# Mutating a minibinder against a plant DM2 domain

A phenylalanine on a target loop is the landmark of this site, lying close to a helix that presents a tryptophan among charged side chains. The target is a DM2 domain-containing protein from flowering plants (Mesangiospermae), and the binder is a helical miniprotein of 92 residues. All structures and binding outcomes here are predictions, with no experimental measurement behind them.

Target sequence: MLSSGSIKPAQKERKPKKEREASDESPRKGKRQKGSTGFLAPLQLSDALMKFIGTGETELPRSDVVKRIWDYIKENNLQDPADKRNIICDEKLKELFEVDYFTGFTVSKLLTAHFIKMK

Starting binder: DEEDFEIWLDEDDVELLVEIIFSSDELRERLREFARSGNSRRAIRALMKLLRNAAGDGSDEVRQYVDRAIPKIDRRMGNPKQLKAFIRYLLR

This is the structural model for those sequences.
């Protein structure tokens, strides 16, 4: 439990000086970050995905986007009443995924093109 | 720590699990209840059956994934401590 100092006031908003990170900003060891950048790391979103989400984020973890897509699907009743695993796209989802419908459990596959992986 | 389960799961596995769970209101509610008060091997087995059922009518590819993944999950996260931690992470 790292309660001490772990509270978010540490953004040091008042004293951004000491930006000496320029000295160590290029540490070739992002390995530590690599461990935390796996499935939890925010990834840059495609323009189409940013437009779909509409809240201004430019990066989100993949799992968070999957949750948001399913929340959207349920809020807008896009599941086929005859088979809830089939999703019938509305206009927003069609614009994002470019299909008229898809079978369940393919949201993550459809989202792969919408995360930018440069490294 | 509580994140040990992440080491053996890749992004596609976690995303598919999240998709299966979030597509089923019953599964989400049962998982939430387990994270709060469940603590028996019987409850774990019931959750694994629910997960298999939620995925069972998916495409052949999804069913094959679930058939391979659920035994691994059960072995590694079948004890209550790891499973509760994983459920809390997924439902956050």
């Amino acid at each position: 439990m790292l309660s001490s100092g772990s509270i978010k006031p540490a953004q040091k908003e008042r004293k951004p000086k000491k930006e000496r990170e320029a000295s160590d900003e290029s540490p070739r060891k992002g390995k530590r970050q690599k461990g935390s950048t796996g499935f939890l790391a925010p990834l840059q979103l495609s323009d189409a995905l940013m437009k779909f989400i509409g809240t201004g984020e430019t990066e989100l973890p993949r799992s968070d986007v999957v949750k948001r897509i399913w929340d959207y699907i349920k809020e807008n009743n896009l599941q086929d009443p005859a088979d809830k695993r089939n999703i019938i796209c509305d206009e927003k989802l069609k614009e994002l995924f470019e299909v008229d419908y898809f079978t369940g459990f393919t949201v993550s596959k459809l989202l792969t093109a919408h995360f930018i992986k440069m490294k | 720590d509580e994140e040990d389960f992440e080491i053996w799961l890749d992004e596609d596995d976690v995303e598919l699990l999240v998709e299966i769970i979030f597509s089923s209101d019953e599964l989400r509610e049962r998982l939430r209840e387990f994270a709060r008060s469940g603590n028996s091997r019987r409850a774990i087995r019931a959750l694994m059956k629910l997960l298999r059922n939620a995925a069972g009518d998916g495409s052949d590819e999804v069913r094959q994934y679930v058939d391979r993944a659920i035994p691994k999950i059960d072995r590694r996260m079948g004890n209550p401590k790891q499973l509760k931690a994983f459920i809390r992470y997924l439902l956050r």

Each step makes one mutation in the current lead, the best design so far, and is compared with that lead.

## Step 1: Methionine in place of Phe22

The binder's Phe22, in helix 2, rests against the target's Lys67 and Trp70. With methionine there, predicted affinity decreases. The new side chain reaches the same residues, but the binder shifts on the target. A flat, rigid ring probably fits this surface better than a flexible chain. The starting design remains the current lead.

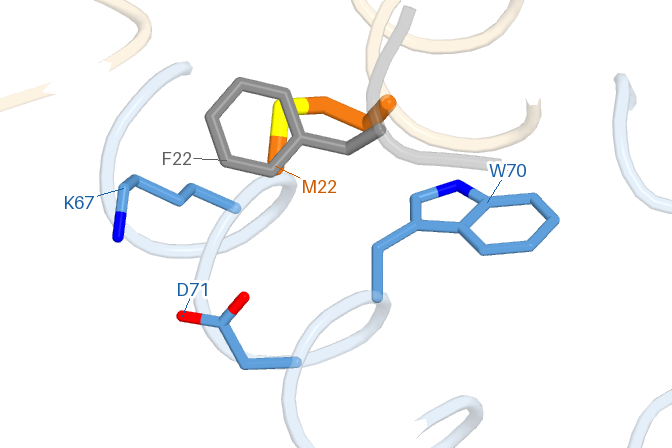
Methionine in place of Phe22 near the target's Lys67, Trp70 and Asp71, with the old side chain gray, the new one orange and target residues blue. The close-ups each come from a single predicted structure, whose polar contacts are dashed; only those that persist from model to model count as bonds in the text.

## Step 2: Alanine in place of Asp57

Asp57, in binder helix 4, lies against the target's Arg85 and hydrogen-bonds to it through the backbone. Predicted affinity is about the same after the mutation. Alanine keeps both interactions, which suggests that the carboxylate adds little in this pose. The lead is unchanged.

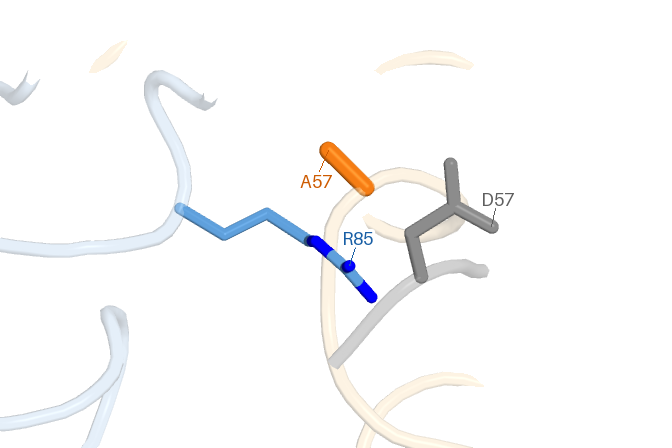
Alanine in place of Asp57, with the target's Arg85.

## Step 3: Asparagine in place of Glu19

Glu19, in binder helix 2, packs against the target's Trp70, Phe105 and Val107. It also hydrogen-bonds to Trp70 and to the target backbone from Phe105 through Ser108. Asparagine is expected to hurt. Only the hydrogen bond to Trp70 survives, the pose moves, and the binder's Asp57 stops packing against the target's Arg85. A shorter, neutral amide likely cannot replace a carboxylate that reaches the backbone NH groups. Glutamate stays.

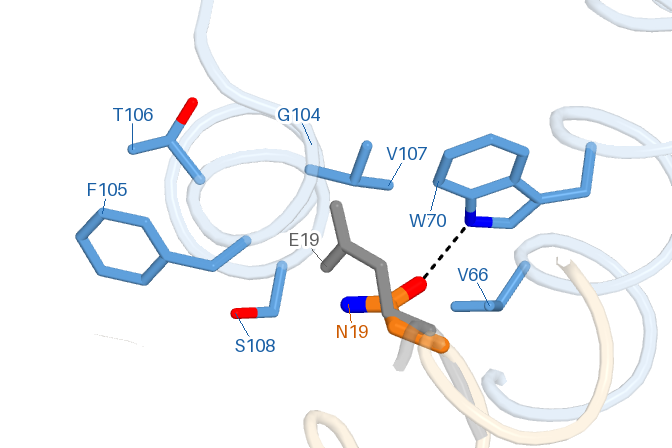
Asparagine in place of Glu19, with the target's Val66, Trp70 and Gly104 through Ser108.

## Step 4: Threonine in place of Ile20

The binder's Ile20, also in helix 2, touches the target's Phe105. Predicted affinity drops sharply with threonine, and the complex has no reliable modelled arrangement. Both residues branch at the beta carbon, but threonine is smaller and polar, so it may cover the aromatic ring poorly or weaken the binder's own core. The mutation is dropped.

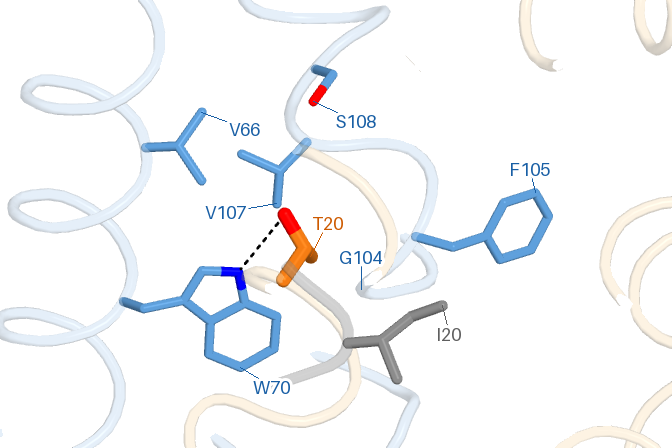
Threonine in place of Ile20, with target residues including Trp70, Phe105 and Val107.

## Step 5: Proline in place of Glu19

This step replaces the binder glutamate that links the target's Trp70 to the backbone around Thr106. Predicted affinity is far lower, and the binder cannot be placed with confidence. Proline has no side-chain hydrogen-bonding group and lacks the backbone NH that a helix needs, so it plausibly disrupts both the polar network and helix 2. The lead keeps Glu19.

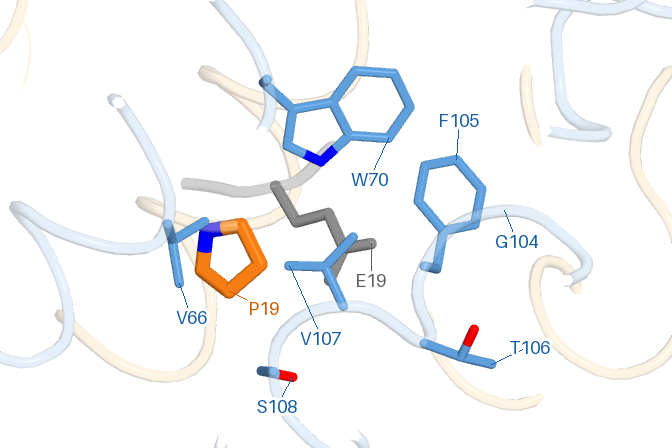
Proline in place of Glu19, laid onto the earlier design's pose, with the target's Val66, Trp70 and Gly104 through Ser108.

## Step 6: Arginine in place of Ala54

Ala54, in binder helix 4, only grazes the target's Arg85 and Phe105. Arginine leaves predicted affinity essentially level. It packs against Phe105 in a shifted pose, where the binder's Glu19 gains a hydrogen bond to the target's Ser108 and the binder's Asp57 loses its packing with Arg85. These changes may cancel, and the mutation is not carried forward.

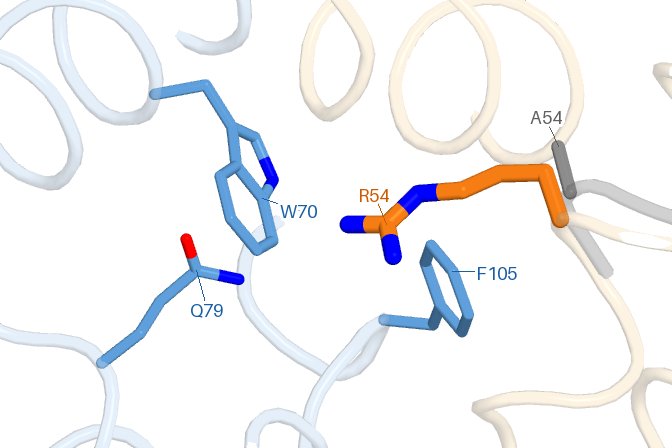
Arginine in place of Ala54, with the old binder laid onto the new pose and the target's Trp70, Gln79 and Phe105 drawn.

## Step 7: Serine in place of Glu3

Glu3, in binder helix 1, has no persistent contact with the target. The mutation is expected neither to help nor to hurt. Serine finds no steady partner either, consistent with a position outside the interface. The starting design is still the current lead.

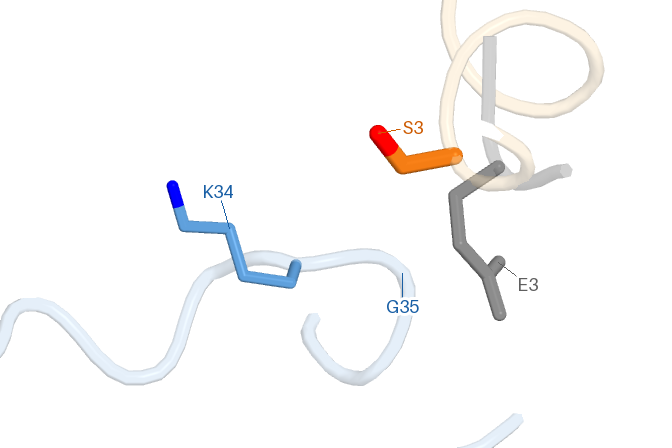
Serine in place of Glu3, with the old binder laid onto the new pose and the target's Lys34 and Gly35 drawn.

## Step 8: Serine in place of Glu19

The binder's Glu19 spans the target's Trp70, Phe105 and Val107 while hydrogen-bonding to the nearby backbone. With serine, predicted affinity decreases steeply and no dependable pose emerges. A hydroxyl can hydrogen-bond, but this one is probably too close to the helix to reach glutamate's partners. Like asparagine and proline, serine lacks both the length and the charge. It is discarded.

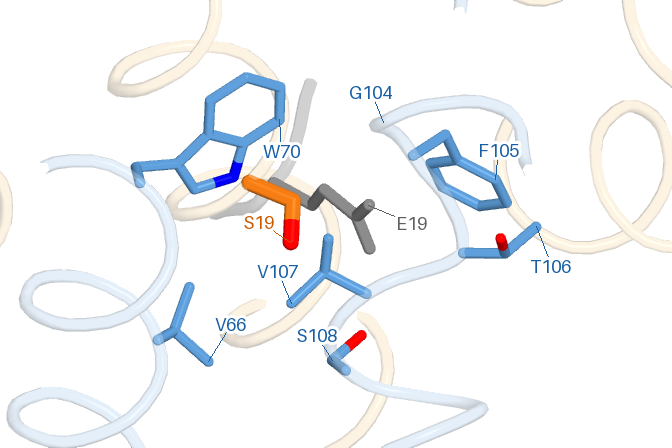
Serine in place of Glu19, with the target's Val66, Trp70 and Gly104 through Ser108.

## Step 9: Aspartate in place of Leu16

Leu16, in binder helix 2, is another neighbor of the target's Phe105. Predicted affinity is lower with aspartate, and the binder's placement becomes uncertain. The likely cost is trading a hydrophobic contact for a charge that must shed water beside a nonpolar ring. Leucine is retained.

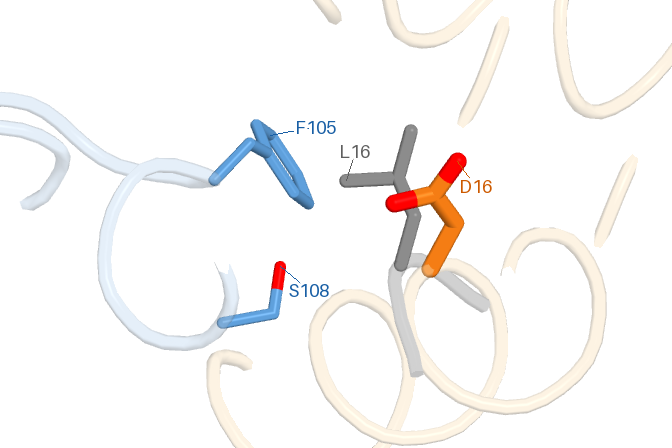
Aspartate in place of Leu16, with the target's Phe105 and Ser108.

## Step 10: Leucine in place of Glu15

Glu15, in binder helix 2, forms a salt bridge with the target's Arg62 and packs against that arginine and Ser108. Predicted affinity increases with leucine. The new side chain touches the target's Arg62, Ser63 and Ser108, the pose adjusts, and the binder's Glu11 takes up a salt bridge with Arg62.

Arginine has a nonpolar stem as well as a charged tip. Leucine may cover the stem and neighboring surface while another residue pairs with the charge. This variant becomes the current lead.

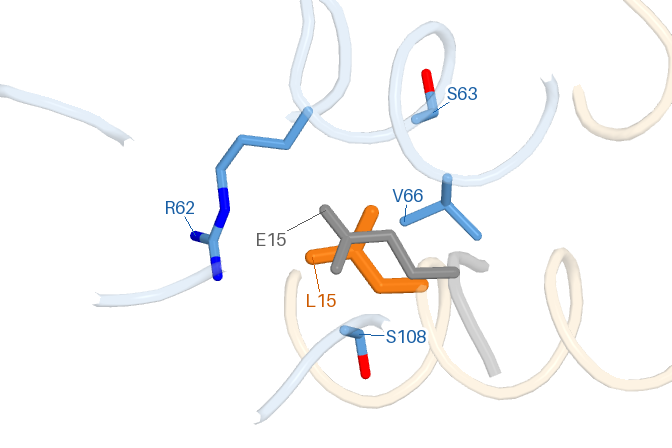
Leucine in place of Glu15, with the target's Arg62, Ser63, Val66 and Ser108.

## Step 11: Alanine in place of Glu11

In the current lead, Glu11 of helix 2 packs against the target's Phe39 and Arg62 and makes the salt bridge to the latter. Predicted affinity hardly moves with alanine. The methyl group merely brushes those residues, while the binder's Glu6 gains contact with the target's Gly38. The salt bridge appears dispensable, so it is unlikely to be the main source of the previous gain. The lead keeps Glu11.

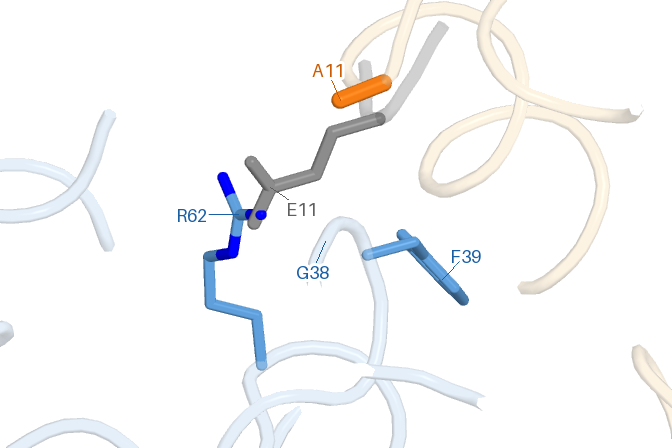
Alanine in place of Glu11, with the target's Gly38, Phe39 and Arg62.

## Step 12: Proline in place of Glu19, alongside Leu15

The binder's Glu19 now packs against the target's Val66 as well as Trp70, Phe105 and Val107, with its hydrogen bonds intact. Proline is expected to hurt greatly. As in step 5, no trustworthy pose results. Leu15 apparently cannot make up for the missing network and the probable strain on the helix, and the lead stands.

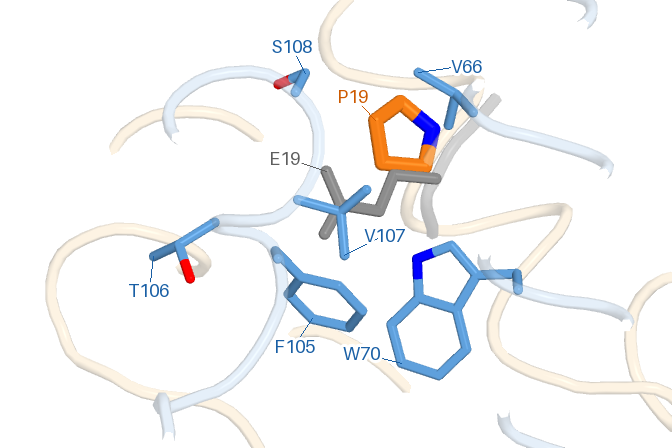
Proline in place of Glu19, laid onto the earlier design's pose, with the target's Val66, Trp70 and Phe105 through Ser108.

## Step 13: Leucine in place of Tyr89

Tyr89, in binder helix 6, sits against the target's Phe39 and Leu40. Predicted affinity is comparable with leucine. Both contacts persist, and the binder's Glu11 also reaches the target's Gly38. This patch seems to accept a hydrophobic side chain without needing a ring or hydroxyl. With no clear gain, tyrosine stays.

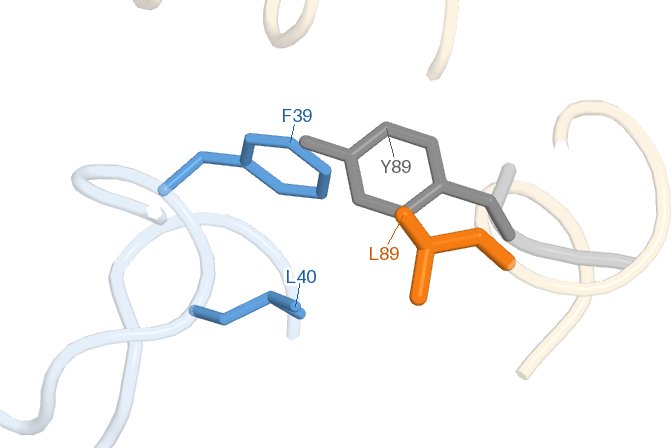
Leucine in place of Tyr89, with the target's Phe39 and Leu40.

## Step 14: Alanine in place of Val62

The binder's Val62, in helix 5, contacts the target's Phe105. Predicted affinity is much higher with alanine, which still touches the ring. Elsewhere, the binder's Ser23 gains contact with the target's Phe105, Glu6 with the target's Gly38, and Asp57 with the target's Lys84. The binder's Tyr89 loses contact with the target's Phe39.

The smaller side chain may let Phe105 settle more snugly between the binder's helices, and alanine also suits a helix better than valine does. The design with Leu15 and Ala62 becomes the current lead.

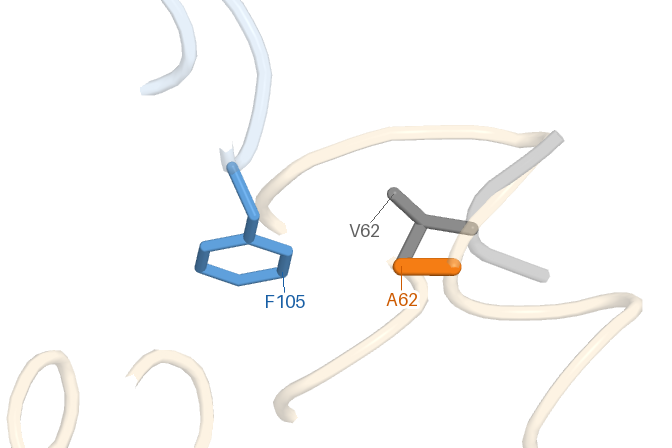
Alanine in place of Val62, with the old binder laid onto the new pose and the target's Phe105 drawn.

## Step 15: Methionine in place of Ser23

Ser23, in binder helix 2, nestles against the target's Trp70 and Phe105, and its backbone hydrogen-bonds to the target's Lys74. Methionine brings a large decrease in predicted affinity. It keeps those interactions and adds the target's Gly104. The binder's Asp25 and Glu61 gain salt bridges to the target's Lys74 and Lys109, respectively, and its Tyr89 returns to Phe39. Meanwhile, the binder's Asp57 loses its packing and salt bridge with the target's Lys84.

The contacts alone do not explain so large a loss, though crowding between the target's aromatic rings is one possibility. Serine is kept.

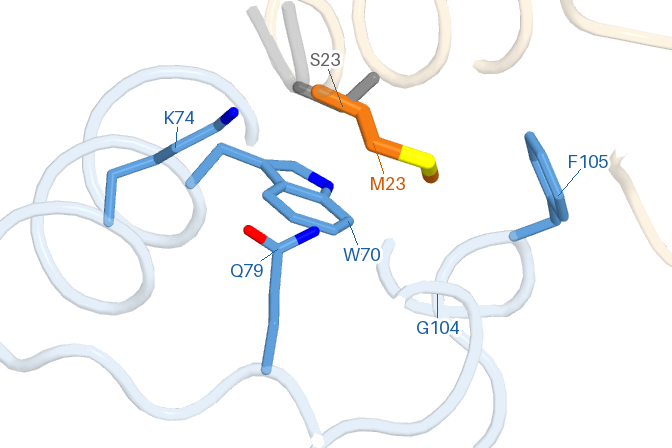
Methionine in place of Ser23, with the target's Trp70, Lys74, Gln79, Gly104 and Phe105.

## Step 16: Methionine in place of Phe22, alongside Leu15 and Ala62

In the current lead, Phe22 packs against only Lys67 of the target. Predicted affinity is lower with methionine. It touches both Lys67 and Trp70, and the binder's Tyr89 regains the target's Phe39, but the binder's Val18 loses contact with the target's Val66. As in step 1, the rigid ring may seat helix 2 better, so the mutation is set aside.

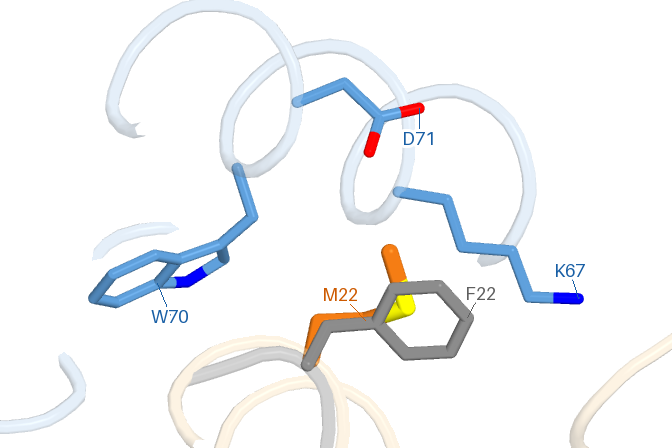
Methionine in place of Phe22, with the old binder laid onto the new pose and the target's Lys67, Trp70 and Asp71 drawn.

## The final design

The best design is the one from step 14, with leucine in place of Glu15 and alanine in place of Val62. Its predicted affinity is far higher than that of the starting binder, and its interface is modelled with confidence.

Final binder: DEEDFEIWLDEDDVLLLVEIIFSSDELRERLREFARSGNSRRAIRALMKLLRNAAGDGSDEARQYVDRAIPKIDRRMGNPKQLKAFIRYLLR

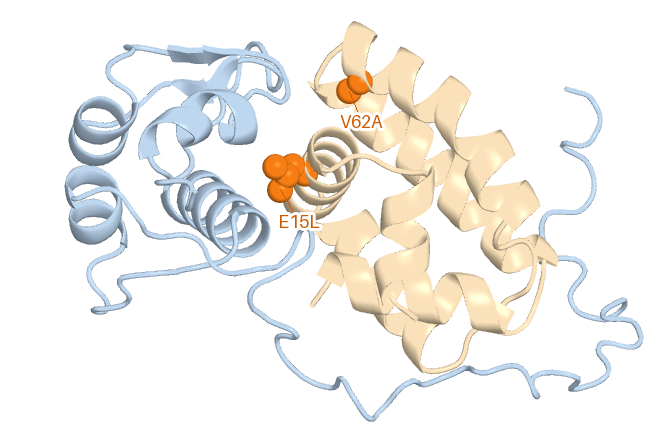
The whole final complex, with the target pale blue, the binder pale orange and the side chains that differ from the start as orange spheres.

## What this target wants

The predictions favor a binder whose helix 2 carries the interface, anchored by glutamate at position 19, which hydrogen-bonds to the target's Trp70 and the backbone of Thr106 through Ser108. Around the target's Phe105, they favor hydrophobic side chains at binder positions 16 and 20 and small ones at 23 and 62. Leucine is preferred to glutamate at binder position 15, beside the target's Arg62, and phenylalanine to methionine at 22, against the target's Lys67.

Binder positions 3, 11, 54, 57 and 89 each tolerate the one substitution tried, although Asp57 is tested before it pairs with the target's Lys84. The changes expected to hurt, and so to avoid, are shorter neutral residues or proline at binder position 19, polar or charged residues at 16 and 20, and methionine at 22 or 23, even where it adds contacts.